How changes to a small helical binder alter its predicted grip on a HEAT repeat protein

The target is a HEAT repeat domain-containing protein from Sulfolobaceae.

Target sequence: MDSTEDLIKELESKDREIKHEAWLKVERLVESGDLKLLLSLLCFRDHGTRYRAWNLLAKYLHSISNDELRDKVNCLLEMLKDDDVNVRRLVWYSTLPQLHHLLDPAKVRELKRYCLEVMEGDWKELLEETCRDV

Starting binder sequence: MKKATKEEQEEKLEEAIELSEELQNKVLTEKSVKKAIKVFKEAIKNNKPEKFELRKLLAPLLFKYFFR

The predicted pose of the binder on its target:
Amino acid sequence: MDSTEDLIKELESKDREIKHEAWLKVERLVESGDLKLLLSLLCFRDHGTRYRAWNLLAKYLHSISNDELRDKVNCLLEMLKDDDVNVRRLVWYSTLPQLHHLLDPAKVRELKRYCLEVMEGDWKELLEETCRDV
Amino acid sequence: MKKATKEEQEEKLEEAIELSEELQNKVLTEKSVKKAIKVFKEAIKNNKPEKFELRKLLAPLLFKYFFR
């Protein structure tokens, strides 16, 4: 119960295992119906938790109204420019295709350089088509 | 360039799915991640309609490996 505050602290942990276990708790709570918890994580300060929250949201879009997402959509746009290079890459690669209907296509096109800037090494082959098609 | 047969395309798709299932419960190494990337690129190349579903299988593995 007071575990919500503990859960939030654990989701910001630098210990990867603590953070992972906390995320599994989030998944169970959301599966049991706590969509408010999910919505509260969409603009979360921890890059990895925010990323995971948006991808989990994709599974629950039928249960969440666009009105409930209105205040959160800018946080999805900001992830296309995320300072964490690995989050930015994964958002362009996998998250955006699931959620592009929530975003203005013109605004996404304005961010094309942020995709191009992170397509290096193994990510060049993974992102090349995506970045070019924007 | 040679176009894969439907049977070869299905084999590439199955290989990617099976690899993703295998790796879900393992500690990922640079070698296993590079193998996964190669296998998934071949699967996507040969199975264009499944591209985004395949990305959804690969992305959690990449997150687990690259994100601290």
């Amino acid at each position: 119960m007071d575990s919500t505050e503990d859960l939030i602290k654990e989701l910001e942990s630098k210990d990867r295992e603590i953070k992972h276990e906390a995320w599994l708790k989030v998944e169970r709570l959301v599966e049991s119906g706590d969509l408010k918890l999910l919505l509260s994580l969409l603009c979360f300060r921890d890059h990895g938790t925010r990323y995971r929250a948006w991808n989990l949201l994709a599974k629950y879009l039928h249960s969440i109204s666009n009105d409930e997402l209105r205040d959160k959509v800018n946080c999805l746009l900001e992830m296309l420019k995320d300072d964490d290079v690995n989050v930015r890459r994964l958002v362009w690669y996998s998250t955006l295709p699931q959620l592009h209907h929530l975003l203005d296509p013109a605004k996404v096109r304005e961010l094309k350089r942020y995709c191009l800037e992170v397509m290096e090494g193994d990510w060049k082959e993974l992102l090349e088509e995506t970045c070019r098609d924007v | 360039m040679k176009k894969a047969t439907k049977e070869e395309q299905e084999e590439k798709l199955e290989e990617a799915i099976e690899l993703s299932e295998e790796l879900q419960n393992k500690v990922l190494t640079e070698k296993s991640v590079k193998k996964a990337i190669k296998v998934f690129k071949e699967a996507i190349k040969n199975n264009k309609p499944e591209k985004f579903e395949l990305r959804k299988l690969l992305a959690p593995l990449l997150f687990k490996y690259f994100f601290r």

Nothing here was measured in the laboratory: the structures and the binding outcomes alike are computational predictions.

Does the p.Phe63Met/p.Phe67Val variant, changed at two places on the binder's helix 3, still hold onto the target as well as before?

Prediction: No, it holds on less well, and the starting design remains the best design so far. Phe63 packs against the target's Gly48, Tyr51, Arg52 and Leu90; Met63 keeps all but Gly48. Phe67 lies against His47, Gly48, Asp84 and Val87, while Val67 touches only Asn86 and Val87. Methionine's lack of an aromatic ring may matter at 63, but the pair cannot be separated.

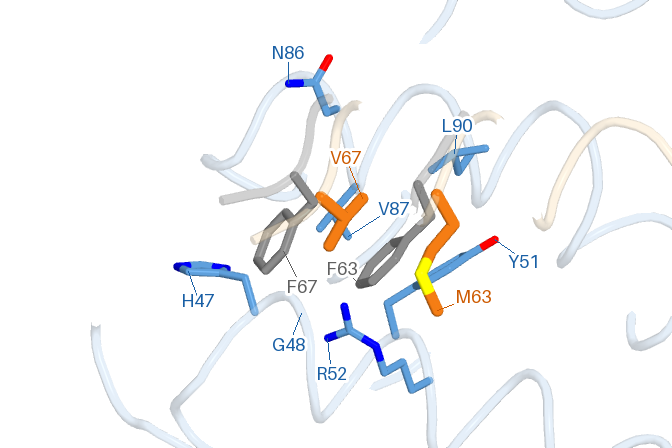
Close-up of p.Phe63Met and p.Phe67Val, with the old side chains gray, the new ones orange, and the target's His47, Gly48, Tyr51, Arg52, Asn86, Val87 and Leu90 blue. Here and below, any dashes link polar atoms that lie close in one sampled model; a bond that most other predictions lack is treated as absent in the text.

If p.Lys34Asn/p.Phe52Ile/p.Phe63Trp were made, the first on helix 2 and the others on helix 3, would binding to the target suffer?

Prediction: No, it would hold about steady, so the best design so far is unchanged. Asn34 gives up the salt bridge Lys34 makes with the target's Asp122. Ile52 still packs on Pro97, as Phe52 does. Trp63 keeps Gly48, Tyr51 and Leu90, trading Arg52 for Val87. Presumably the design tolerates this because positions 52 and 63 both stay hydrophobic.

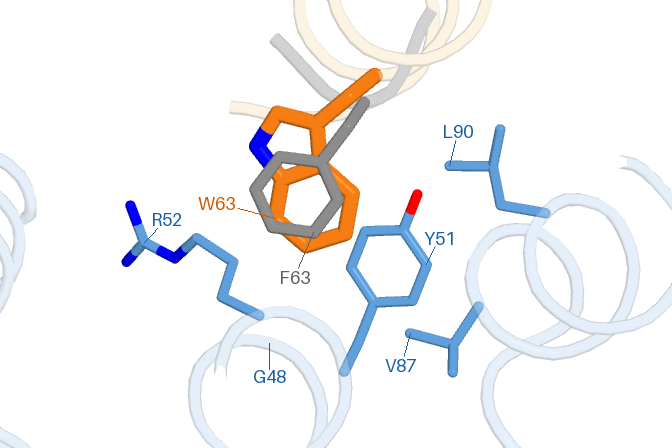
Close-up of p.Phe63Trp beside the target's Gly48, Tyr51, Arg52, Val87 and Leu90.

Weaker or stronger: the binder with p.Lys51Ile/p.Phe52Ser/p.Lys64Tyr, all on helix 3?

Prediction: Weaker, by a large margin, and none of the three is kept. Before the change, Lys51 forms a salt bridge with the target's Glu129, Phe52 packs on Pro97, and Lys64 has no steady contact. The new complex is not modelled reliably enough to read its contacts. One likely factor is that isoleucine has no charge to pair with Glu129, though the three substitutions came together.

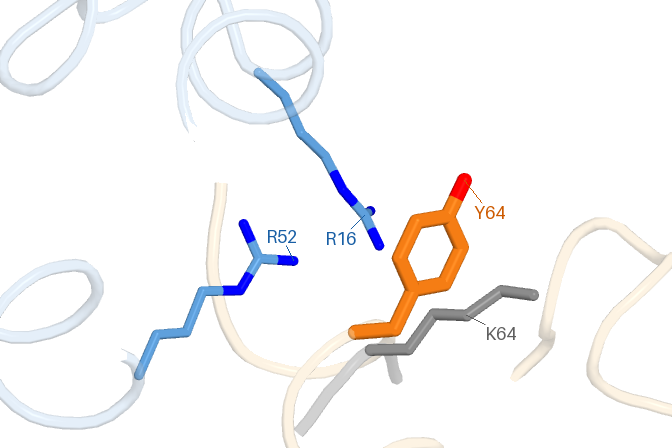
Close-up of p.Lys64Tyr with the target's Arg16 and Arg52.

Label the p.Arg55Ser/p.Leu62Phe/p.Phe63Leu variant, again altered on helix 3, as gain, loss, or neutral with respect to binding.

Prediction: Loss, and a large one; the best design so far stands. Arg55 packs on the target's Tyr93, hydrogen-bonds to that residue's backbone and also bonds to Thr130. Leu62 packs on Leu90 and Trp123, next to Phe63's patch. Serine is far smaller than arginine and uncharged, so it probably cannot replace those contacts. The new arrangement is too uncertain to confirm this, or to divide the blame.

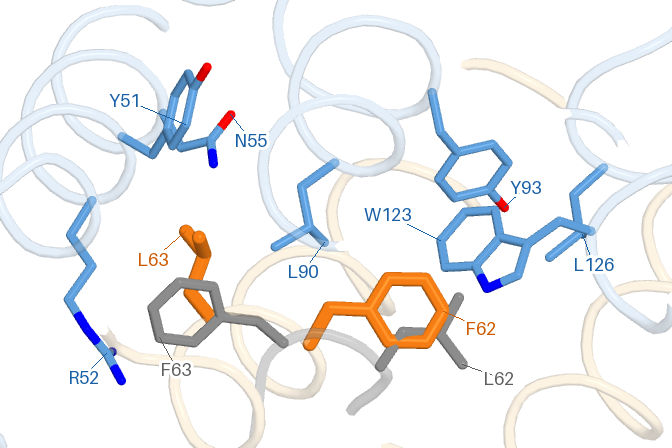
Close-up of p.Leu62Phe and p.Phe63Leu with the target's Tyr51, Arg52, Asn55, Leu90, Tyr93, Trp123 and Leu126.

Does the p.Leu58Thr/p.Arg68Gln variant, with one substitution on helix 3 and one in the loop at the binder's end, still hold onto the target as well as before?

Prediction: No, it holds on far less well, and it is set aside. Leu58 packs on the target's Tyr93; Thr58 hydrogen-bonds to it instead. Gln68 gains a bond from its backbone to Arg16, which Arg68 only grazes. The binder's Ile44, Ala59 and Leu62 also move onto Tyr93. Threonine is smaller and more polar than leucine, which may weaken the hydrophobic packing despite these gains.

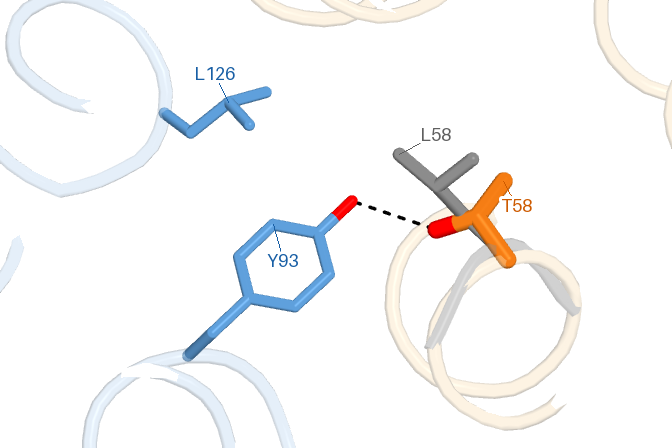
Close-up of p.Leu58Thr with the target's Tyr93 and Leu126.

If p.Ile37Met/p.Phe67Asn/p.Arg68Gln were made, on helix 2, helix 3 and the end loop in turn, would binding to the target suffer?

Prediction: No, binding would actually improve. All three substitutions are carried forward in a new best design. Met37 packs on the target's Asp122 and Leu126, just as Ile37 does. Asn67 loses Phe67's packing on His47, Gly48, Asp84 and Val87, and comes only loosely near Arg16. Gln68 adds a backbone hydrogen bond to Arg16. The contacts do not clearly explain the gain, which belongs to the set and not to any one member.

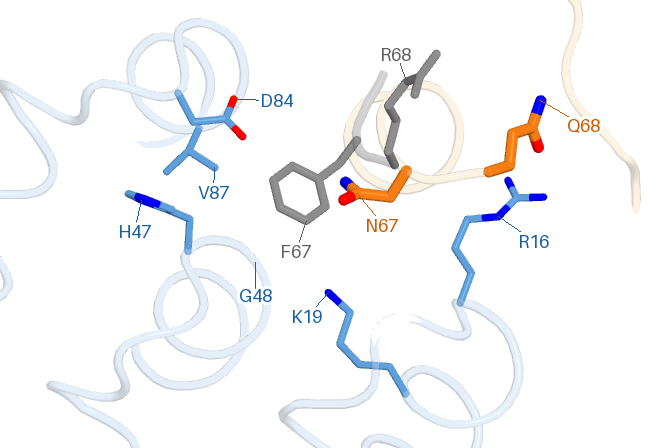
Close-up of p.Phe67Asn and p.Arg68Gln with the target's Arg16, Lys19, His47, Gly48, Asp84 and Val87.

Weaker or stronger: the binder with p.Lys51Arg/p.Leu62Phe/p.Phe63Leu, all on helix 3?

Prediction: Weaker, and by a wide margin, so the previous best is retained. Yet Arg51 keeps the salt bridge with the target's Glu129, and Arg55 gains one to the same residue. Phe62 holds Leu90 and Trp123 and adds Leu126. Leu63 keeps Tyr51, Arg52 and Leu90, losing only Gly48. A contact list this full does not account for so large a drop.

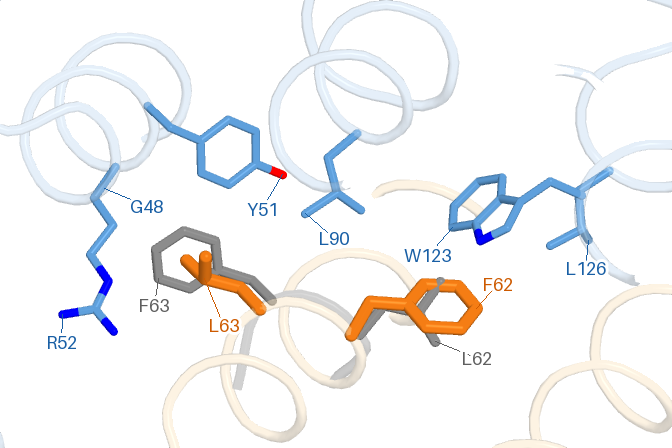
Close-up of p.Leu62Phe and p.Phe63Leu with the target's Gly48, Tyr51, Arg52, Leu90, Trp123 and Leu126.

Label the p.Glu50Gln/p.Phe66Asn variant, changed in a loop and on helix 3, as gain, loss, or neutral with respect to binding.

Prediction: Gain. Both substitutions join the best design so far. Position 50 has no steady contact with the target before or after. Phe66 packs on the target's Asn86, Leu90 and Trp123, whereas Asn66 keeps only Asn86. Fewer contacts accompany a better outcome, so the contacts leave the gain unexplained, and the two substitutions are not tested apart.

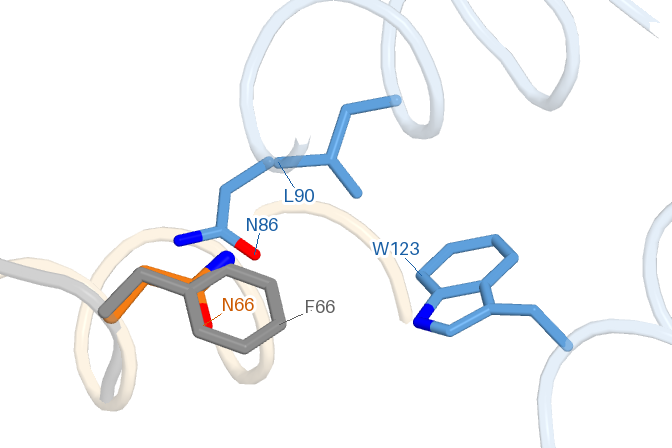
Close-up of p.Phe66Asn with the target's Asn86, Leu90 and Trp123.

Does the p.Phe52Lys/p.Arg55His variant, altered on helix 3, still hold onto the target as well as before?

Prediction: No, it holds on much less well, and neither substitution is adopted. Lys52 loses Phe52's packing on the target's Pro97 and finds no steady contact of its own. His55 still packs on and hydrogen-bonds to Tyr93, but the bond to Thr130 is gone. Leu58 picks up Leu126. A charged lysine is probably a poor match for nonpolar Pro97, although the histidine may contribute too.

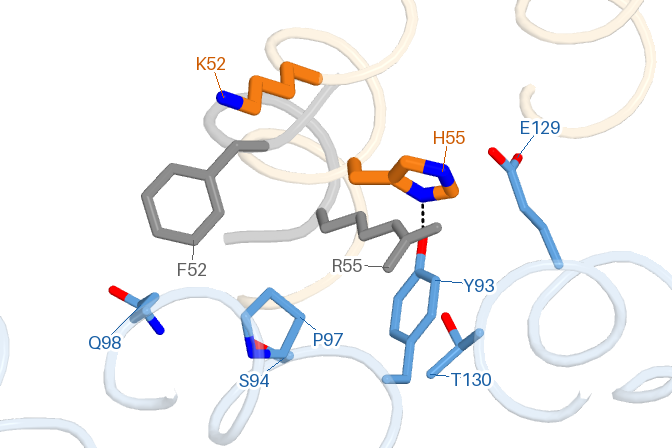
Close-up of p.Phe52Lys and p.Arg55His with the target's Tyr93, Ser94, Pro97, Gln98, Glu129 and Thr130.

If p.Glu10Lys/p.Asn25Asp were made, both on helix 1, would binding to the target suffer?

Prediction: No, it would hold about steady, and the best design so far stays as it was. Neither position has a steady contact with the target, before or after. One substitution swaps a negative charge for a positive one and the other adds a negative charge. Away from the interface, such changes would be expected to matter little.

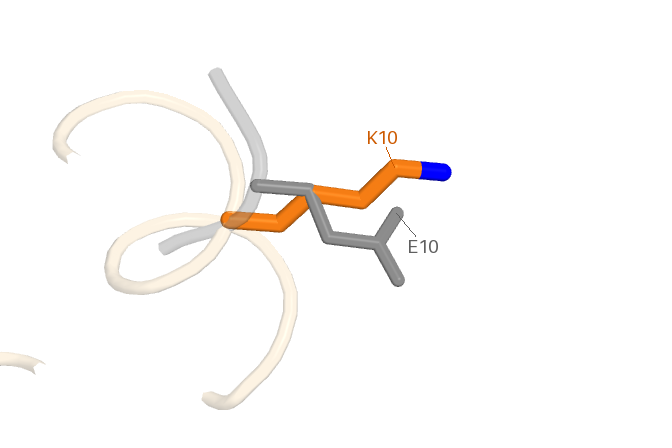
Close-up of p.Glu10Lys, with no target residue close enough to be drawn.

Weaker or stronger: the binder with p.Lys41Ala/p.Phe52Glu, on helices 2 and 3?

Prediction: Weaker, so the design before it is kept. Ala41 packs on the target's Glu125 but cannot form the salt bridge Lys41 makes there. Glu52 sits only loosely near Ser94, Pro97 and Gln98, where Phe52 packs on Pro97. Nearby, Lys48 gains a salt bridge with Glu129, while Lys34 loses its own with Asp122 and Arg55 loses its bond to Tyr93's backbone. A charged side chain facing Pro97 may be part of the trouble.

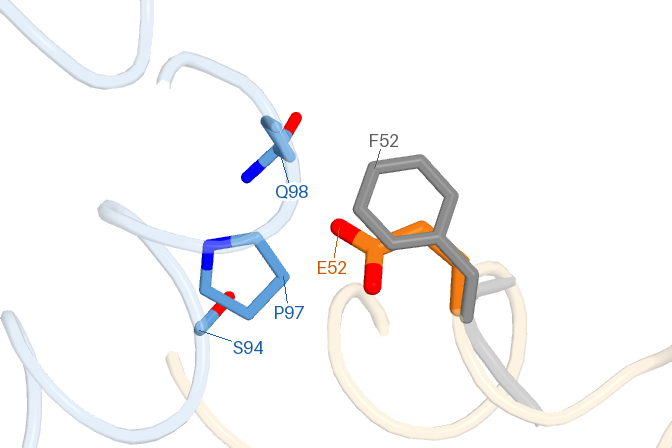
Close-up of p.Phe52Glu with the target's Ser94, Pro97 and Gln98.

Label the p.Lys56Leu/p.Phe63Ile variant, changed twice on helix 3, as gain, loss, or neutral with respect to binding.

Prediction: Loss, a large one, and the best design so far is untouched. The whole binder shifts on the target. Leu56 leaves Gln98 for Asn55 and Ser94, and Ile63 leaves Gly48, Tyr51 and Arg52 for Asn86 and Trp123, keeping Leu90. Lys51's salt bridge with Glu129 and Arg55's bond to Thr130 both disappear. Isoleucine lacks phenylalanine's aromatic ring, which may loosen the fit at 63, but the lysine change is not ruled out.

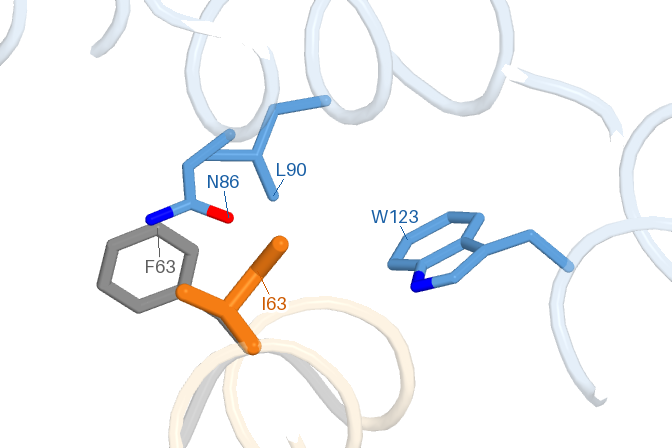
Close-up of p.Phe63Ile with the target's Asn86, Leu90 and Trp123, the old binder laid onto the new pose.

Does the p.Lys41Ile/p.Ile44Phe variant, altered on helix 2, still hold onto the target as well as before?

Prediction: No, it holds on less well, and both substitutions are dropped. Ile41 packs on the target's Glu125 and Leu126 but gives up Lys41's salt bridge with Glu125. Phe44 packs on Tyr93 and Leu126, where Ile44 has only a glancing touch on Tyr93. Lys45 even forms a new salt bridge with Glu125. On balance, these contacts do not explain the decline.

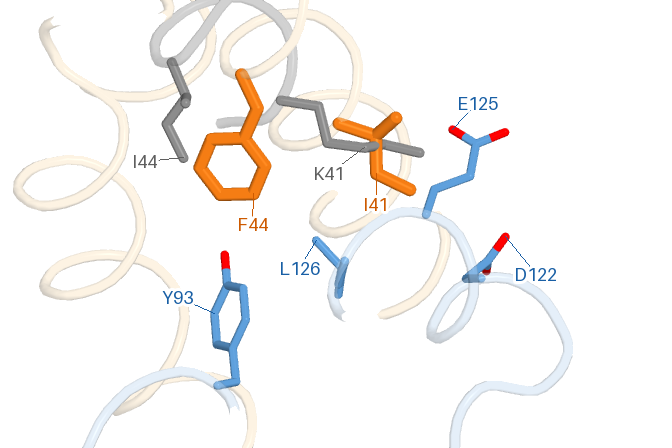
Close-up of p.Lys41Ile and p.Ile44Phe with the target's Tyr93, Asp122, Glu125 and Leu126.

If p.Lys51Gly/p.Phe52Trp/p.Lys56Leu were made, all on helix 3, would binding to the target suffer?

Prediction: Yes, binding would suffer badly, and the best design so far stays in place. Trp52 still packs on the target's Pro97, and Leu56 still packs on Gln98. Gly51, however, has no steady contact where Lys51 forms a salt bridge with Glu129. Glycine has no side chain to carry a charge, so that lost pairing is a plausible cause, though not an isolated one.

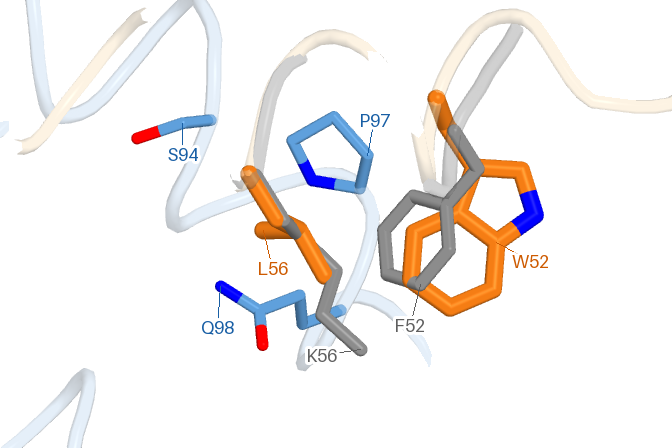
Close-up of p.Phe52Trp and p.Lys56Leu with the target's Ser94, Pro97 and Gln98.

Weaker or stronger: the binder with p.Leu58Met/p.Leu62Lys, both on helix 3?

Prediction: Weaker, by a large margin, and neither is taken up. Leu58 packs on the target's Tyr93, and Leu62 on Leu90 and Trp123. The new complex cannot be placed dependably, so its contacts stay unknown. Lysine's charge is likely unwelcome beside Leu90 and Trp123, but methionine at 58 may share the blame.

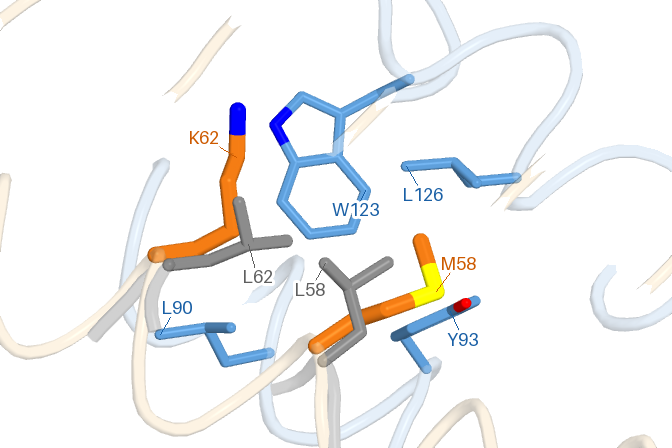
Close-up of p.Leu58Met and p.Leu62Lys with the target's Leu90, Tyr93, Trp123 and Leu126.

Label the p.Lys41Ala/p.Glu42Val/p.Phe52Leu variant, with two substitutions on helix 2 and one on helix 3, as gain, loss, or neutral with respect to binding.

Prediction: Neutral, or close to it, and the best design so far does not change. Ala41 loses the salt bridge with the target's Glu125 and only skims Glu125 and Leu126. Position 42 has no steady contact either way. Leu52 packs on Pro97 and adds Gln98, and Arg55 gains a hydrogen bond to Leu126's backbone. Leucine stays hydrophobic against Pro97, which may help offset the lost salt bridge.

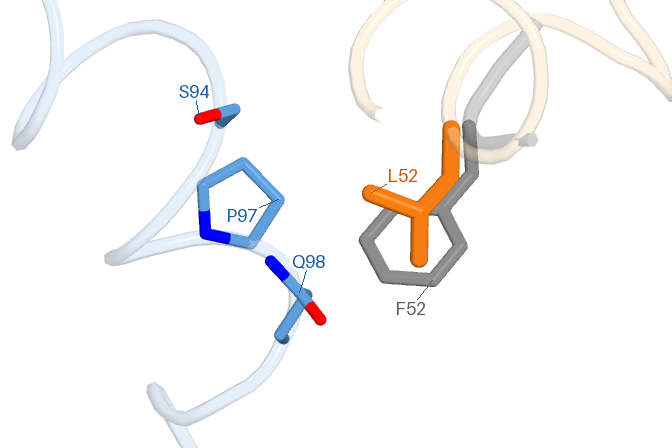
Close-up of p.Phe52Leu with the target's Ser94, Pro97 and Gln98.

Does the p.Arg55Asp/p.Gln68Tyr variant, changed on helix 3 and in the end loop, still hold onto the target as well as before?

Prediction: No, it holds on far less well, and the best design so far is kept. Asp55 still packs on and hydrogen-bonds to the target's Tyr93 but loses Thr130. Tyr68 gives up the backbone bond to Arg16, packing instead on His47, Gly48, Asp84 and Val87 with a hydrogen bond to Asp84. Lys48 gains a salt bridge with Glu129 as Lys51 loses its own. Aspartate is shorter than arginine and opposite in charge, a likely handicap, though Tyr68 could also contribute.

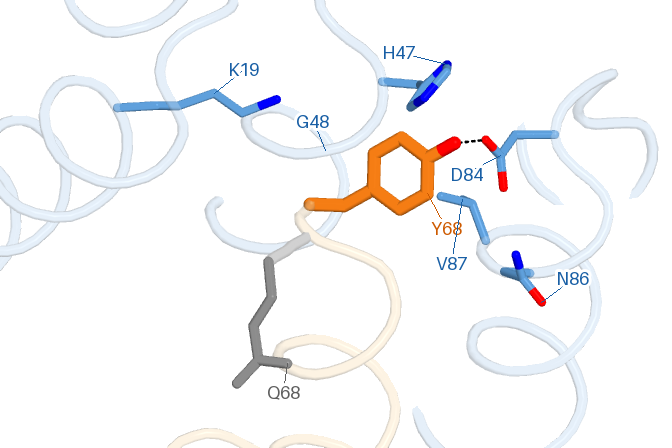
Close-up of p.Gln68Tyr with the target's Lys19, His47, Gly48, Asp84, Asn86 and Val87, the old binder laid onto the new pose.

The best design overall carries p.Ile37Met/p.Glu50Gln/p.Phe66Asn/p.Phe67Asn/p.Arg68Gln and is predicted to bind better than the starting design.

Final binder sequence: MKKATKEEQEEKLEEAIELSEELQNKVLTEKSVKKAMKVFKEAIKNNKPQKFELRKLLAPLLFKYNNQ

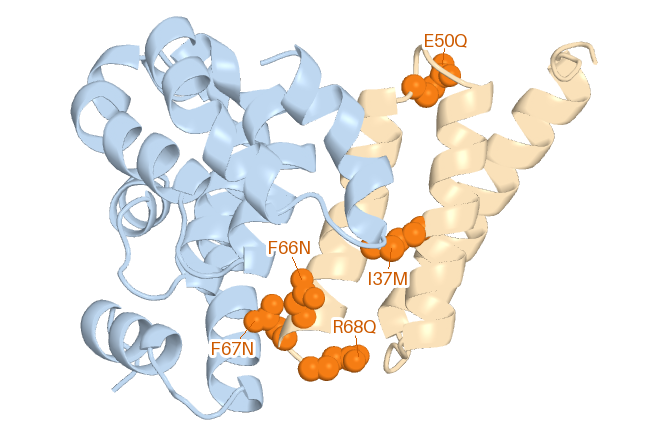
The whole final complex, with the target pale blue, the binder pale orange, and the side chains that differ from the start shown as orange spheres.

What does this target want from a binder? The predictions favor a helix 3 that keeps Arg55 on the target's Tyr93 and Thr130, and leucines at 58 and 62 against Tyr93, Leu90 and Trp123. Every variant that changes any of these three falls far behind, though always with other substitutions present. Position 63 seems to want an aromatic side chain: tryptophan appears in a variant that holds steady, while methionine, leucine and isoleucine appear only in losing ones. Position 52 needs a hydrophobic side chain against Pro97. Isoleucine and leucine are tolerated there, serine, lysine and glutamate accompany losses, and tryptophan's loss is clouded by its companions.

Lys51 is best left to pair with Glu129, since its replacements all come with large losses, even arginine, which keeps the salt bridge. Replacing Lys56 with leucine is also risky on this evidence. The salt bridges from Lys34 and Lys41 look more negotiable, because each is lost in a variant that holds steady. Near the end of helix 3, asparagine at 66 and 67 and glutamine at 68 belong to the improved sets, so large hydrophobic groups do not appear essential there. Because substitutions were combined throughout, these are leanings to test one at a time, and more contacts alone should not be taken as a promise of better binding.